Variants of a minibinder against a putative gamma-glutamylcyclotransferase

The target was a putative gamma-glutamylcyclotransferase from Rhodospirillales.

Target sequence: MILFLYGTLLDPEVLARMSGEPDLPRRLRPARLQGWRRVFLRGTPYPTLVEDAASVVEGAAVRAGPAALARLSEYEGSAYAMVPLTVMTDGGPLRARAWIAPASRADADRPWP

Starting binder: SRPRTPEEQAVQERFADINARYVAALIRRLREGTPESVREAAELAREYRAVARLFMRLPPELRGEPRR

Co-folded model of the target and the binder:
Amino acid sequence: MILFLYGTLLDPEVLARMSGEPDLPRRLRPARLQGWRRVFLRGTPYPTLVEDAASVVEGAAVRAGPAALARLSEYEGSAYAMVPLTVMTDGGPLRARAWIAPASRADADRPWP
Amino acid sequence: SRPRTPEEQAVQERFADINARYVAALIRRLREGTPESVREAAELAREYRAVARLFMRLPPELRGEPRR
């Protein structure tokens, strides 16, 4: 499975620790997500995404195996759901998934730059 | 829904600034991988965590949560 990361999991130390795979961060690829914007997840210091046709989210893509995906899902918890989306990489468009909270949980007026 | 105090406003402005710099540093580290880019990202990670703790001290309504 290919993941699009747009928040604190972009930090290689966080990603390595939370995935249980020390080499996973080395496989991160820069990626851009068109038509979305980073905002605060309501009441937390963490981000989510909301749709916004004029915006682009800079992040990274990475292929994660089942064990890493399971550990990362435990870290993300129940606030987020896996949402399919297409991201742009230096190798072209790539189908990925991202953890995104329901729009009702987003603080749309508070950018998470 | 009350107006933020100057201190509360300062926390919000600082957190927005740190977030922008932290994300940019993480992307730069990914693209460059130099010791300088690694060090900058690590420094901003620490600052992000510190300011996130200040953010969590704000009243829930100032963090976007509805009142109970």
């Amino acid at each position: 499975m290919i993941l699009f990361l747009y928040g604190t999991l972009l930090d290689p130390e966080v990603l390595a620790r939370m995935s249980g795979e020390p080499d996973l961060p080395r496989r991160l690829r820069p990626a851009r997500l068109q038509g979305w914007r980073r905002v605060f997840l309501r009441g937390t210091p963490y981000p989510t995404l909301v749709e916004d046709a004029a915006s682009v989210v800079e992040g990274a893509a990475v292929r994660a195996g089942p064990a890493a995906l399971a550990r990362l899902s435990e870290y993300e918890g129940s606030a987020y759901a896996m949402v399919p989306l297409t991201v742009m990489t230096d190798g072209g468009p790539l189908r990925a998934r991202a953890w995104i909270a329901p729009a009702s949980r987003a603080d749309a007026d508070r950018p998470w730059p | 829904s009350r107006p933020r105090t100057p201190e509360e406003q300062a926390v919000q402005e600082r957190f927005a600034d740190i977030n922008a710099r932290y994300v940019a540093a993480l992307i730069r580290r990914l693209r460059e991988g130099t010791p300088e880019s690694v060090r900058e990202a690590a420094e901003l990670a620490r600052e992000y965590r510190a300011v996130a703790r200040l953010f969590m001290r704000l009243p829930p309504e100032l963090r976007g949560e509805p009142r109970r």

All structures and binding outcomes were predictions from modelled interfaces, not measurements.

1. The first step swapped L to K at position 30, in the binder's first helix, and E to D at position 65, in its tail. L30 had rested against target L28 and P30, and E65 against target G43. On assessment, the pair seemed to hurt predicted binding, and the starting binder remained the incumbent. The variant could not be placed reliably; a charge may have been unwelcome on the nonpolar patch.

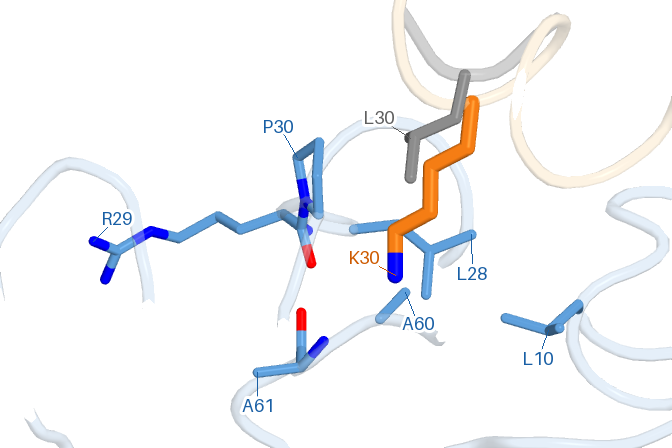
L (gray) to K (orange) at position 30, overlaid on the earlier pose, with target residues including L28 and P30 in blue. Only one of the repeated predictions is pictured each time, with dashes for its possible hydrogen bonds; the text goes by what most predictions agree on, which may be fewer bonds.

2. The first helix received A to F at position 20 and V to Q at position 23, which had touched target P113 and W112, respectively. The pair was judged a non-event for predicted binding and was not kept. F20 still met P113, while Q23 touched W112 and P113 and hydrogen-bonded to target R38. The cost of burying an amide may have offset that bond.

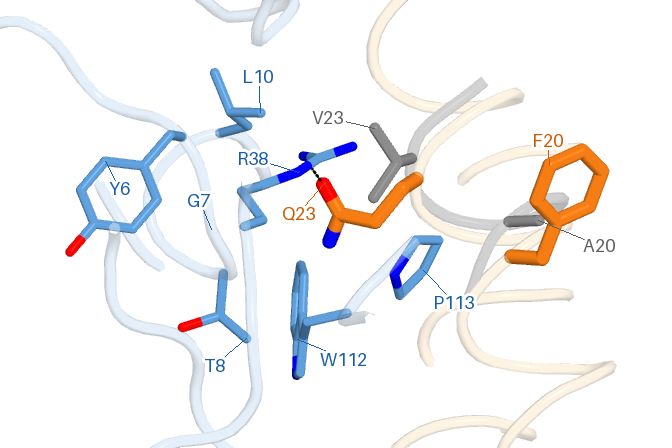
A to F at position 20 and V to Q at position 23, with target R38, W112 and P113.

3. R to Y at position 29 replaced a first-helix residue lying against target P12. Predicted affinity was maintained, and the incumbent stood. Y29 kept the contact, suggesting that either a ring or the arginine stem could cover this proline.

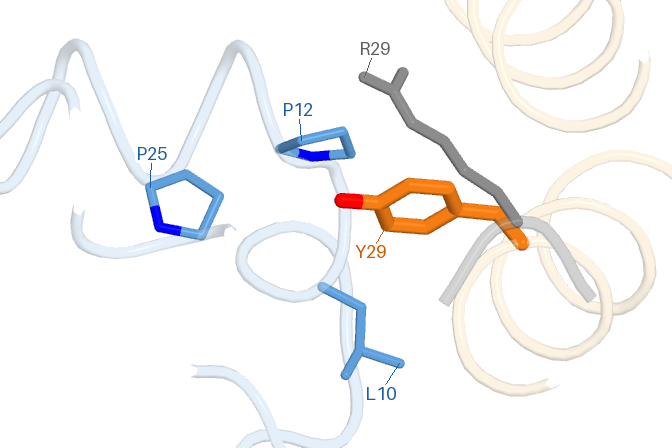
R to Y at position 29, with target L10, P12 and P25.

4. R to Y at position 63 altered a tail residue that had hydrogen-bonded to target G43 and R110. The swap spared predicted affinity but was not retained. Y63 touched G43 without those bonds, which therefore probably contributed little.

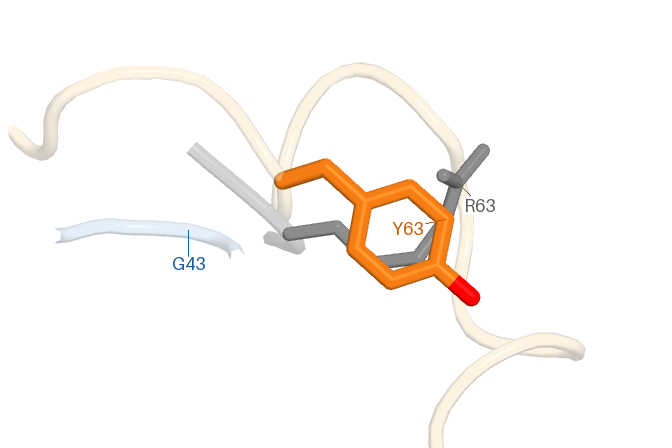
R to Y at position 63 beside target G43, with the old binder overlaid on the new pose.

5. L to Y at position 30 was paired with G to Q at position 64. L30 had contacted target L28 and P30, and the G64 backbone had hydrogen-bonded to target R42. The pair appeared to weaken predicted binding and was dropped. No dependable binding arrangement emerged, so contacts could not explain the loss.

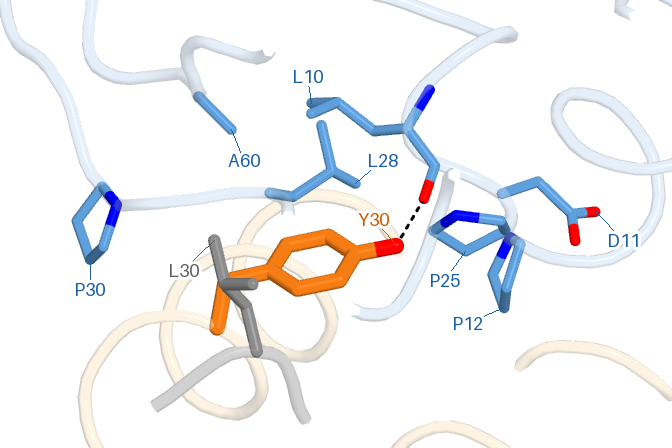
L to Y at position 30, with target L28, P30 and A60.

6. A to V at position 20 enlarged a side chain that had reached only target P113. This was a large gain for predicted binding, and the variant became the incumbent. V20 met target F40, W112 and P113, while binder A16 also reached F40. The branched side chain probably filled nonpolar space that alanine had left open.

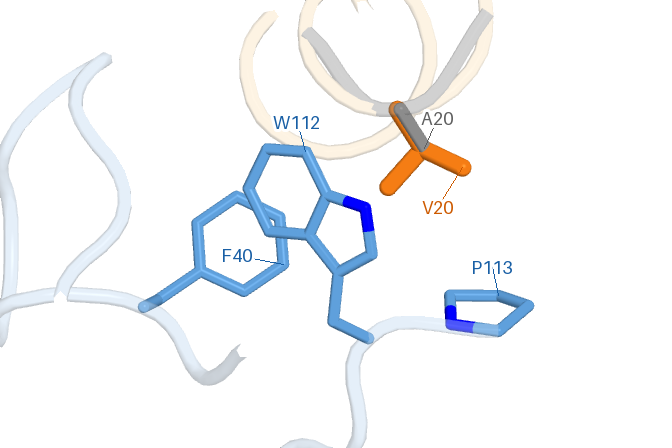
A to V at position 20 near target F40, W112 and P113, with the old binder overlaid on the new pose.

7. This step combined F to Y at position 15, in the first helix, with F to P at position 55, in the second. Both rings had lain against target P45. Predicted affinity worsened, and neither swap was kept. Y15 touched target P45 and Y46, whereas P55 made no lasting contact. Proline may have both removed packing and disturbed the helix, although its effect was not isolated.

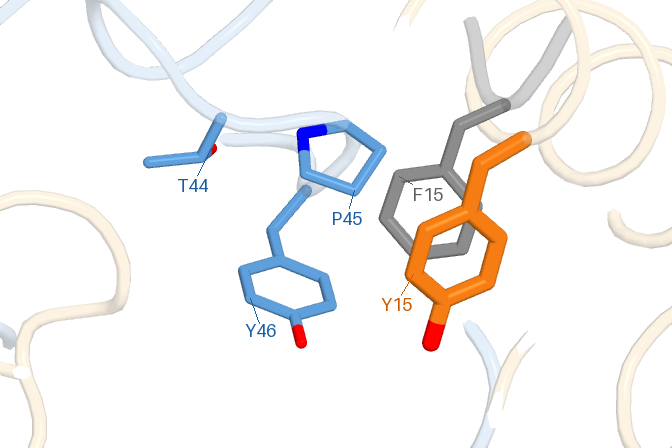
F to Y at position 15, with target T44, P45 and Y46.

8. The tail received P to G at position 66 and R to I at position 68, where neither residue had engaged the target consistently. The swaps boosted predicted affinity and were carried forward. I68 nestled against target Y6, E76 and Y80 and formed a main-chain hydrogen bond with target T8, while G66 only grazed the surface. Added flexibility, new nonpolar packing or both could have helped.

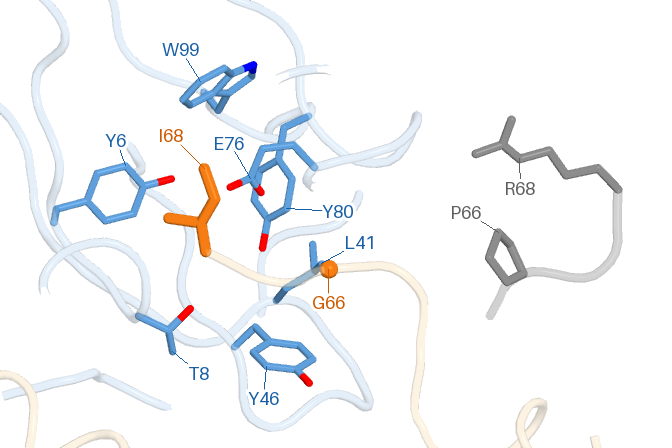
P to G at position 66 and R to I at position 68 near target Y6, T8 and Y80, with the old binder overlaid on the new pose.

9. E to N at position 65 accompanied I to R at position 68. In the incumbent, E65 had formed a salt bridge with target R105, and I68 had engaged target Y6, T8, E76 and Y80. The pair seemed neutral for predicted binding and was not adopted. Both new residues made only glancing contacts, hinting that the gain in step 8 had not depended on isoleucine alone.

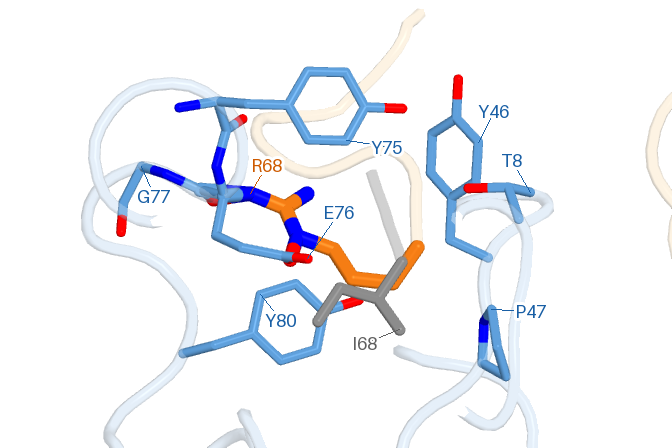
I to R at position 68, with target Y46, Y75 and Y80.

10. The first helix received L to Y at position 26 and L to A at position 30. L26 had covered target L10 and D11, and L30 target L28, R29, P30 and A60. The result was a large loss for predicted binding, and the incumbent stayed. The variant had no reliable placement, so crowding at position 26 and lost packing at position 30 remained conjectures.

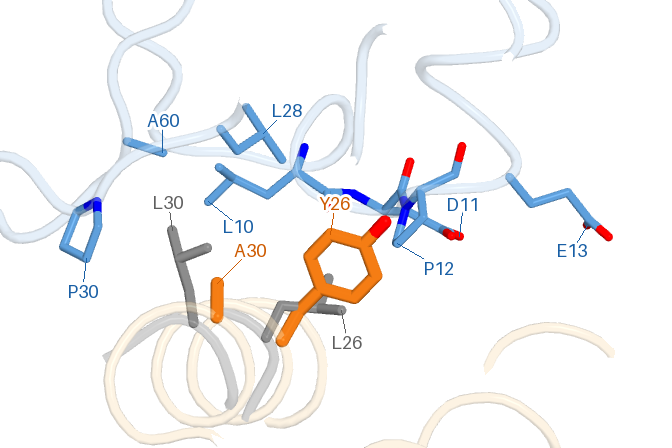
L to Y at position 26 and L to A at position 30, overlaid on the earlier pose, with target L10, L28 and P30.

11. L to R at position 26 changed only the leucine lying against target L10 and D11. Predicted affinity worsened sharply, and the swap was rejected. R26 touched target L10 and P12 and hydrogen-bonded to the L10 backbone, but binder N19 lost its bond to target P45. A long, charged side chain probably could not reproduce the snug fit of leucine.

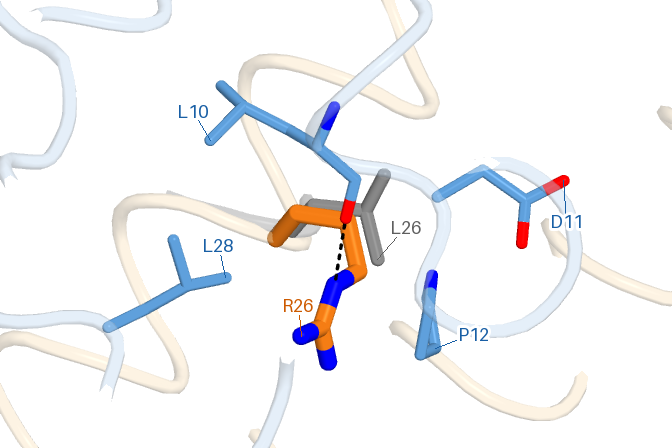
L to R at position 26, with target L10, D11 and P12.

12. F to E at position 15 was combined with I to V at position 27, both in the first helix. F15 had contacted target P45 and Y46, and I27 target L10, E58 and G59. The swaps severely compromised predicted affinity and were discarded. E15 made no persistent contact and V27 only brushed L10, so lost nonpolar packing at either site may have been responsible.

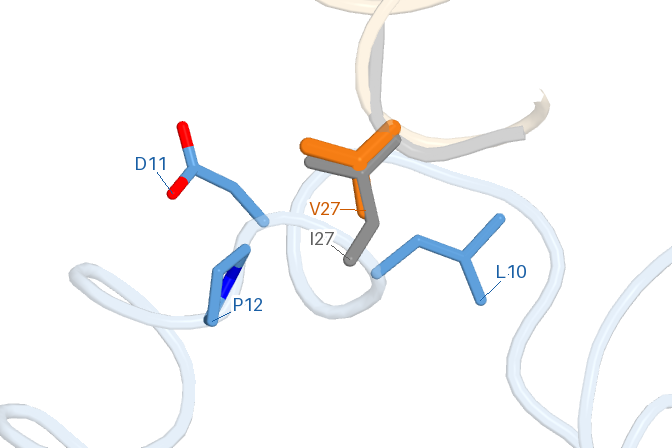
I to V at position 27 near target L10, with the old binder overlaid on the new pose.

13. E to D at position 65 shortened the side chain paired with target R105. Predicted binding appeared unchanged, and E65 was retained. D65 preserved the salt bridge. This pointed to lysine as the likelier cause in step 1, although the incumbent had since changed.

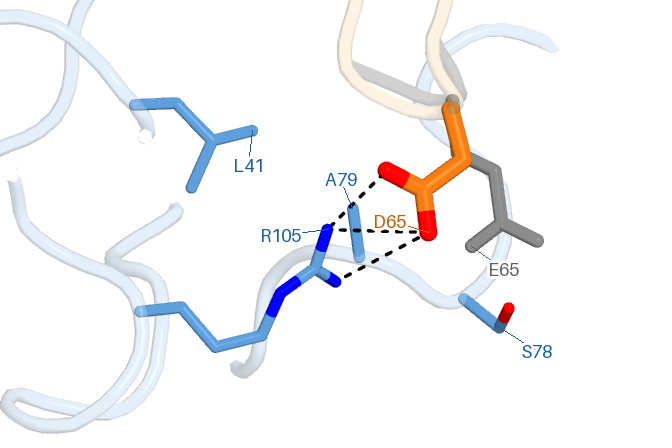
E to D at position 65, with target A79 and R105.

14. F to V at position 15 came with L to W at position 30. F15 had met target P45 and Y46, and L30 target L28, R29, P30 and A60. The pair amounted to a large loss for predicted binding and was set aside. V15 no longer reached Y46, W30 missed R29, and binder I27 lost target G59. Too little bulk at one site or too much at the other may have loosened the helix's fit.

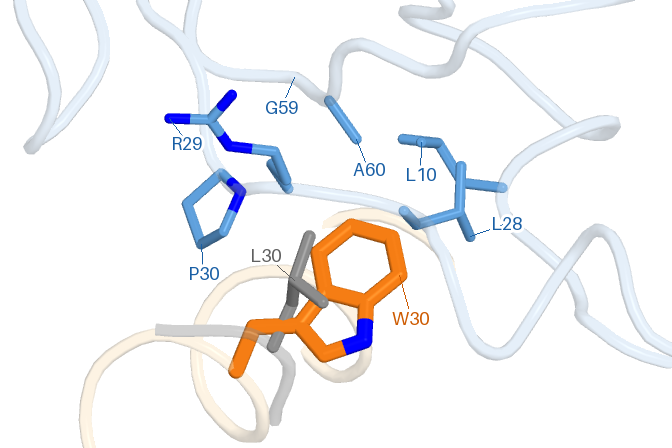
L to W at position 30, with target L28, P30 and A60.

15. The tail received R to P at position 67 and I to Q at position 68. R67 had hydrogen-bonded to target T8 and Y75, and I68 had engaged target Y6, T8, E76 and Y80. Predicted affinity held, as did the incumbent. P67 leaned on target Y75 and Y80 while Q68 made only faint contact, suggesting that the tail could settle in several comparable ways.

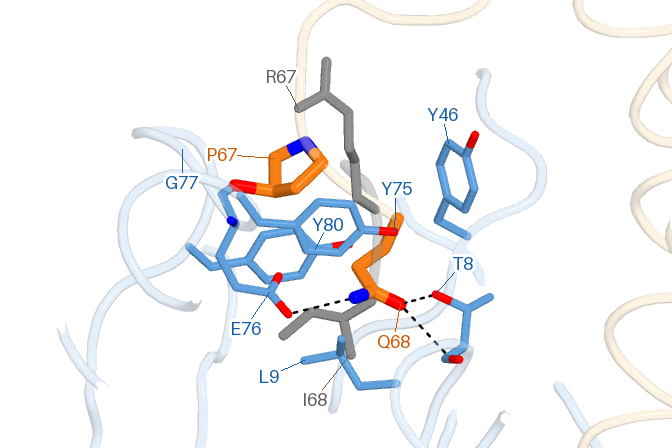
R to P at position 67 and I to Q at position 68, with target Y46, Y75 and Y80.

16. The first helix received Q to F at position 12 and N to T at position 19. Q12 had skimmed target G43, T44 and P45, while N19 had touched target W112 and hydrogen-bonded to the P45 backbone. The swaps raised predicted affinity, and both were kept. F12 lay against T44 and P45, and T19 retained W112 without the hydrogen bond. Aromatic packing plausibly outweighed that loss, but neither swap was tested alone.

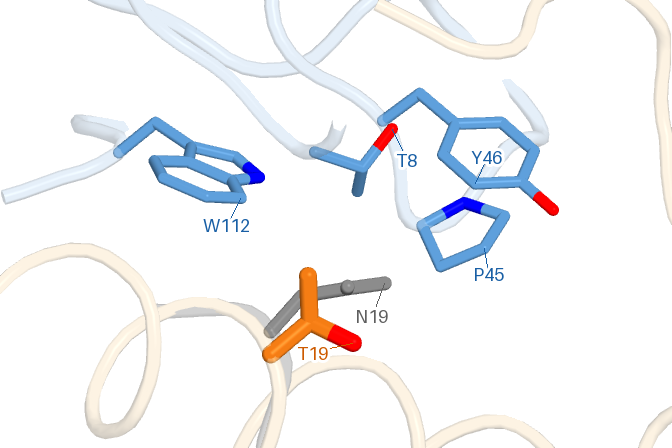
N to T at position 19, with target P45 and W112.

The best design combined the swaps of steps 6, 8 and 16 and was predicted to bind far better than the start: SRPRTPEEQAVFERFADITVRYVAALIRRLREGTPESVREAAELAREYRAVARLFMRLPPELRGEGRI

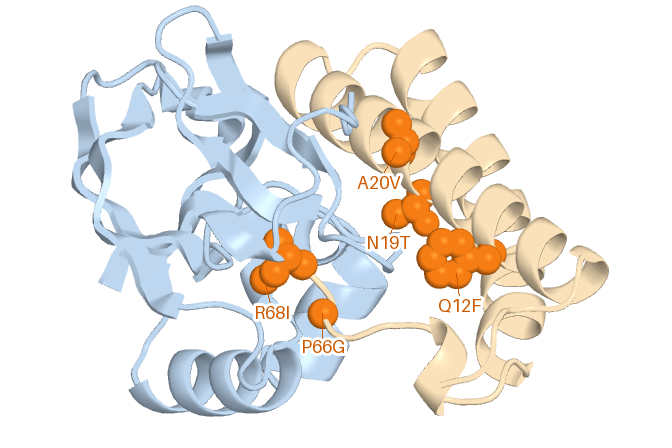
The final complex, with the target pale blue, the binder pale orange and side chains differing from the start as orange spheres.

Overall, the predictions favored a first helix with a closely fitted nonpolar face. Binder F12 and F15 covered the target loop around P45, assisted by second-helix F55. Compact V20, the only isolated gain, joined T19 and V23 against target W112. Binder L26 and I27 covered target L10, and L30 fitted the patch formed by target L28, R29, P30 and A60. Polar contacts linked binder Y22 to target D11, binder R49 to target D11 and E13, and binder E13 to target R110, although these positions were never varied. The tail benefited from G66 with I68 but tolerated several replacements.

The clearest swap to avoid was arginine at position 26. Evidence from paired swaps also argued against E or V at position 15, Y at 26, V at 27, P at 55 and every replacement tried for L30. Nonpolar side chains of suitable size appeared to matter more than extra hydrogen bonds.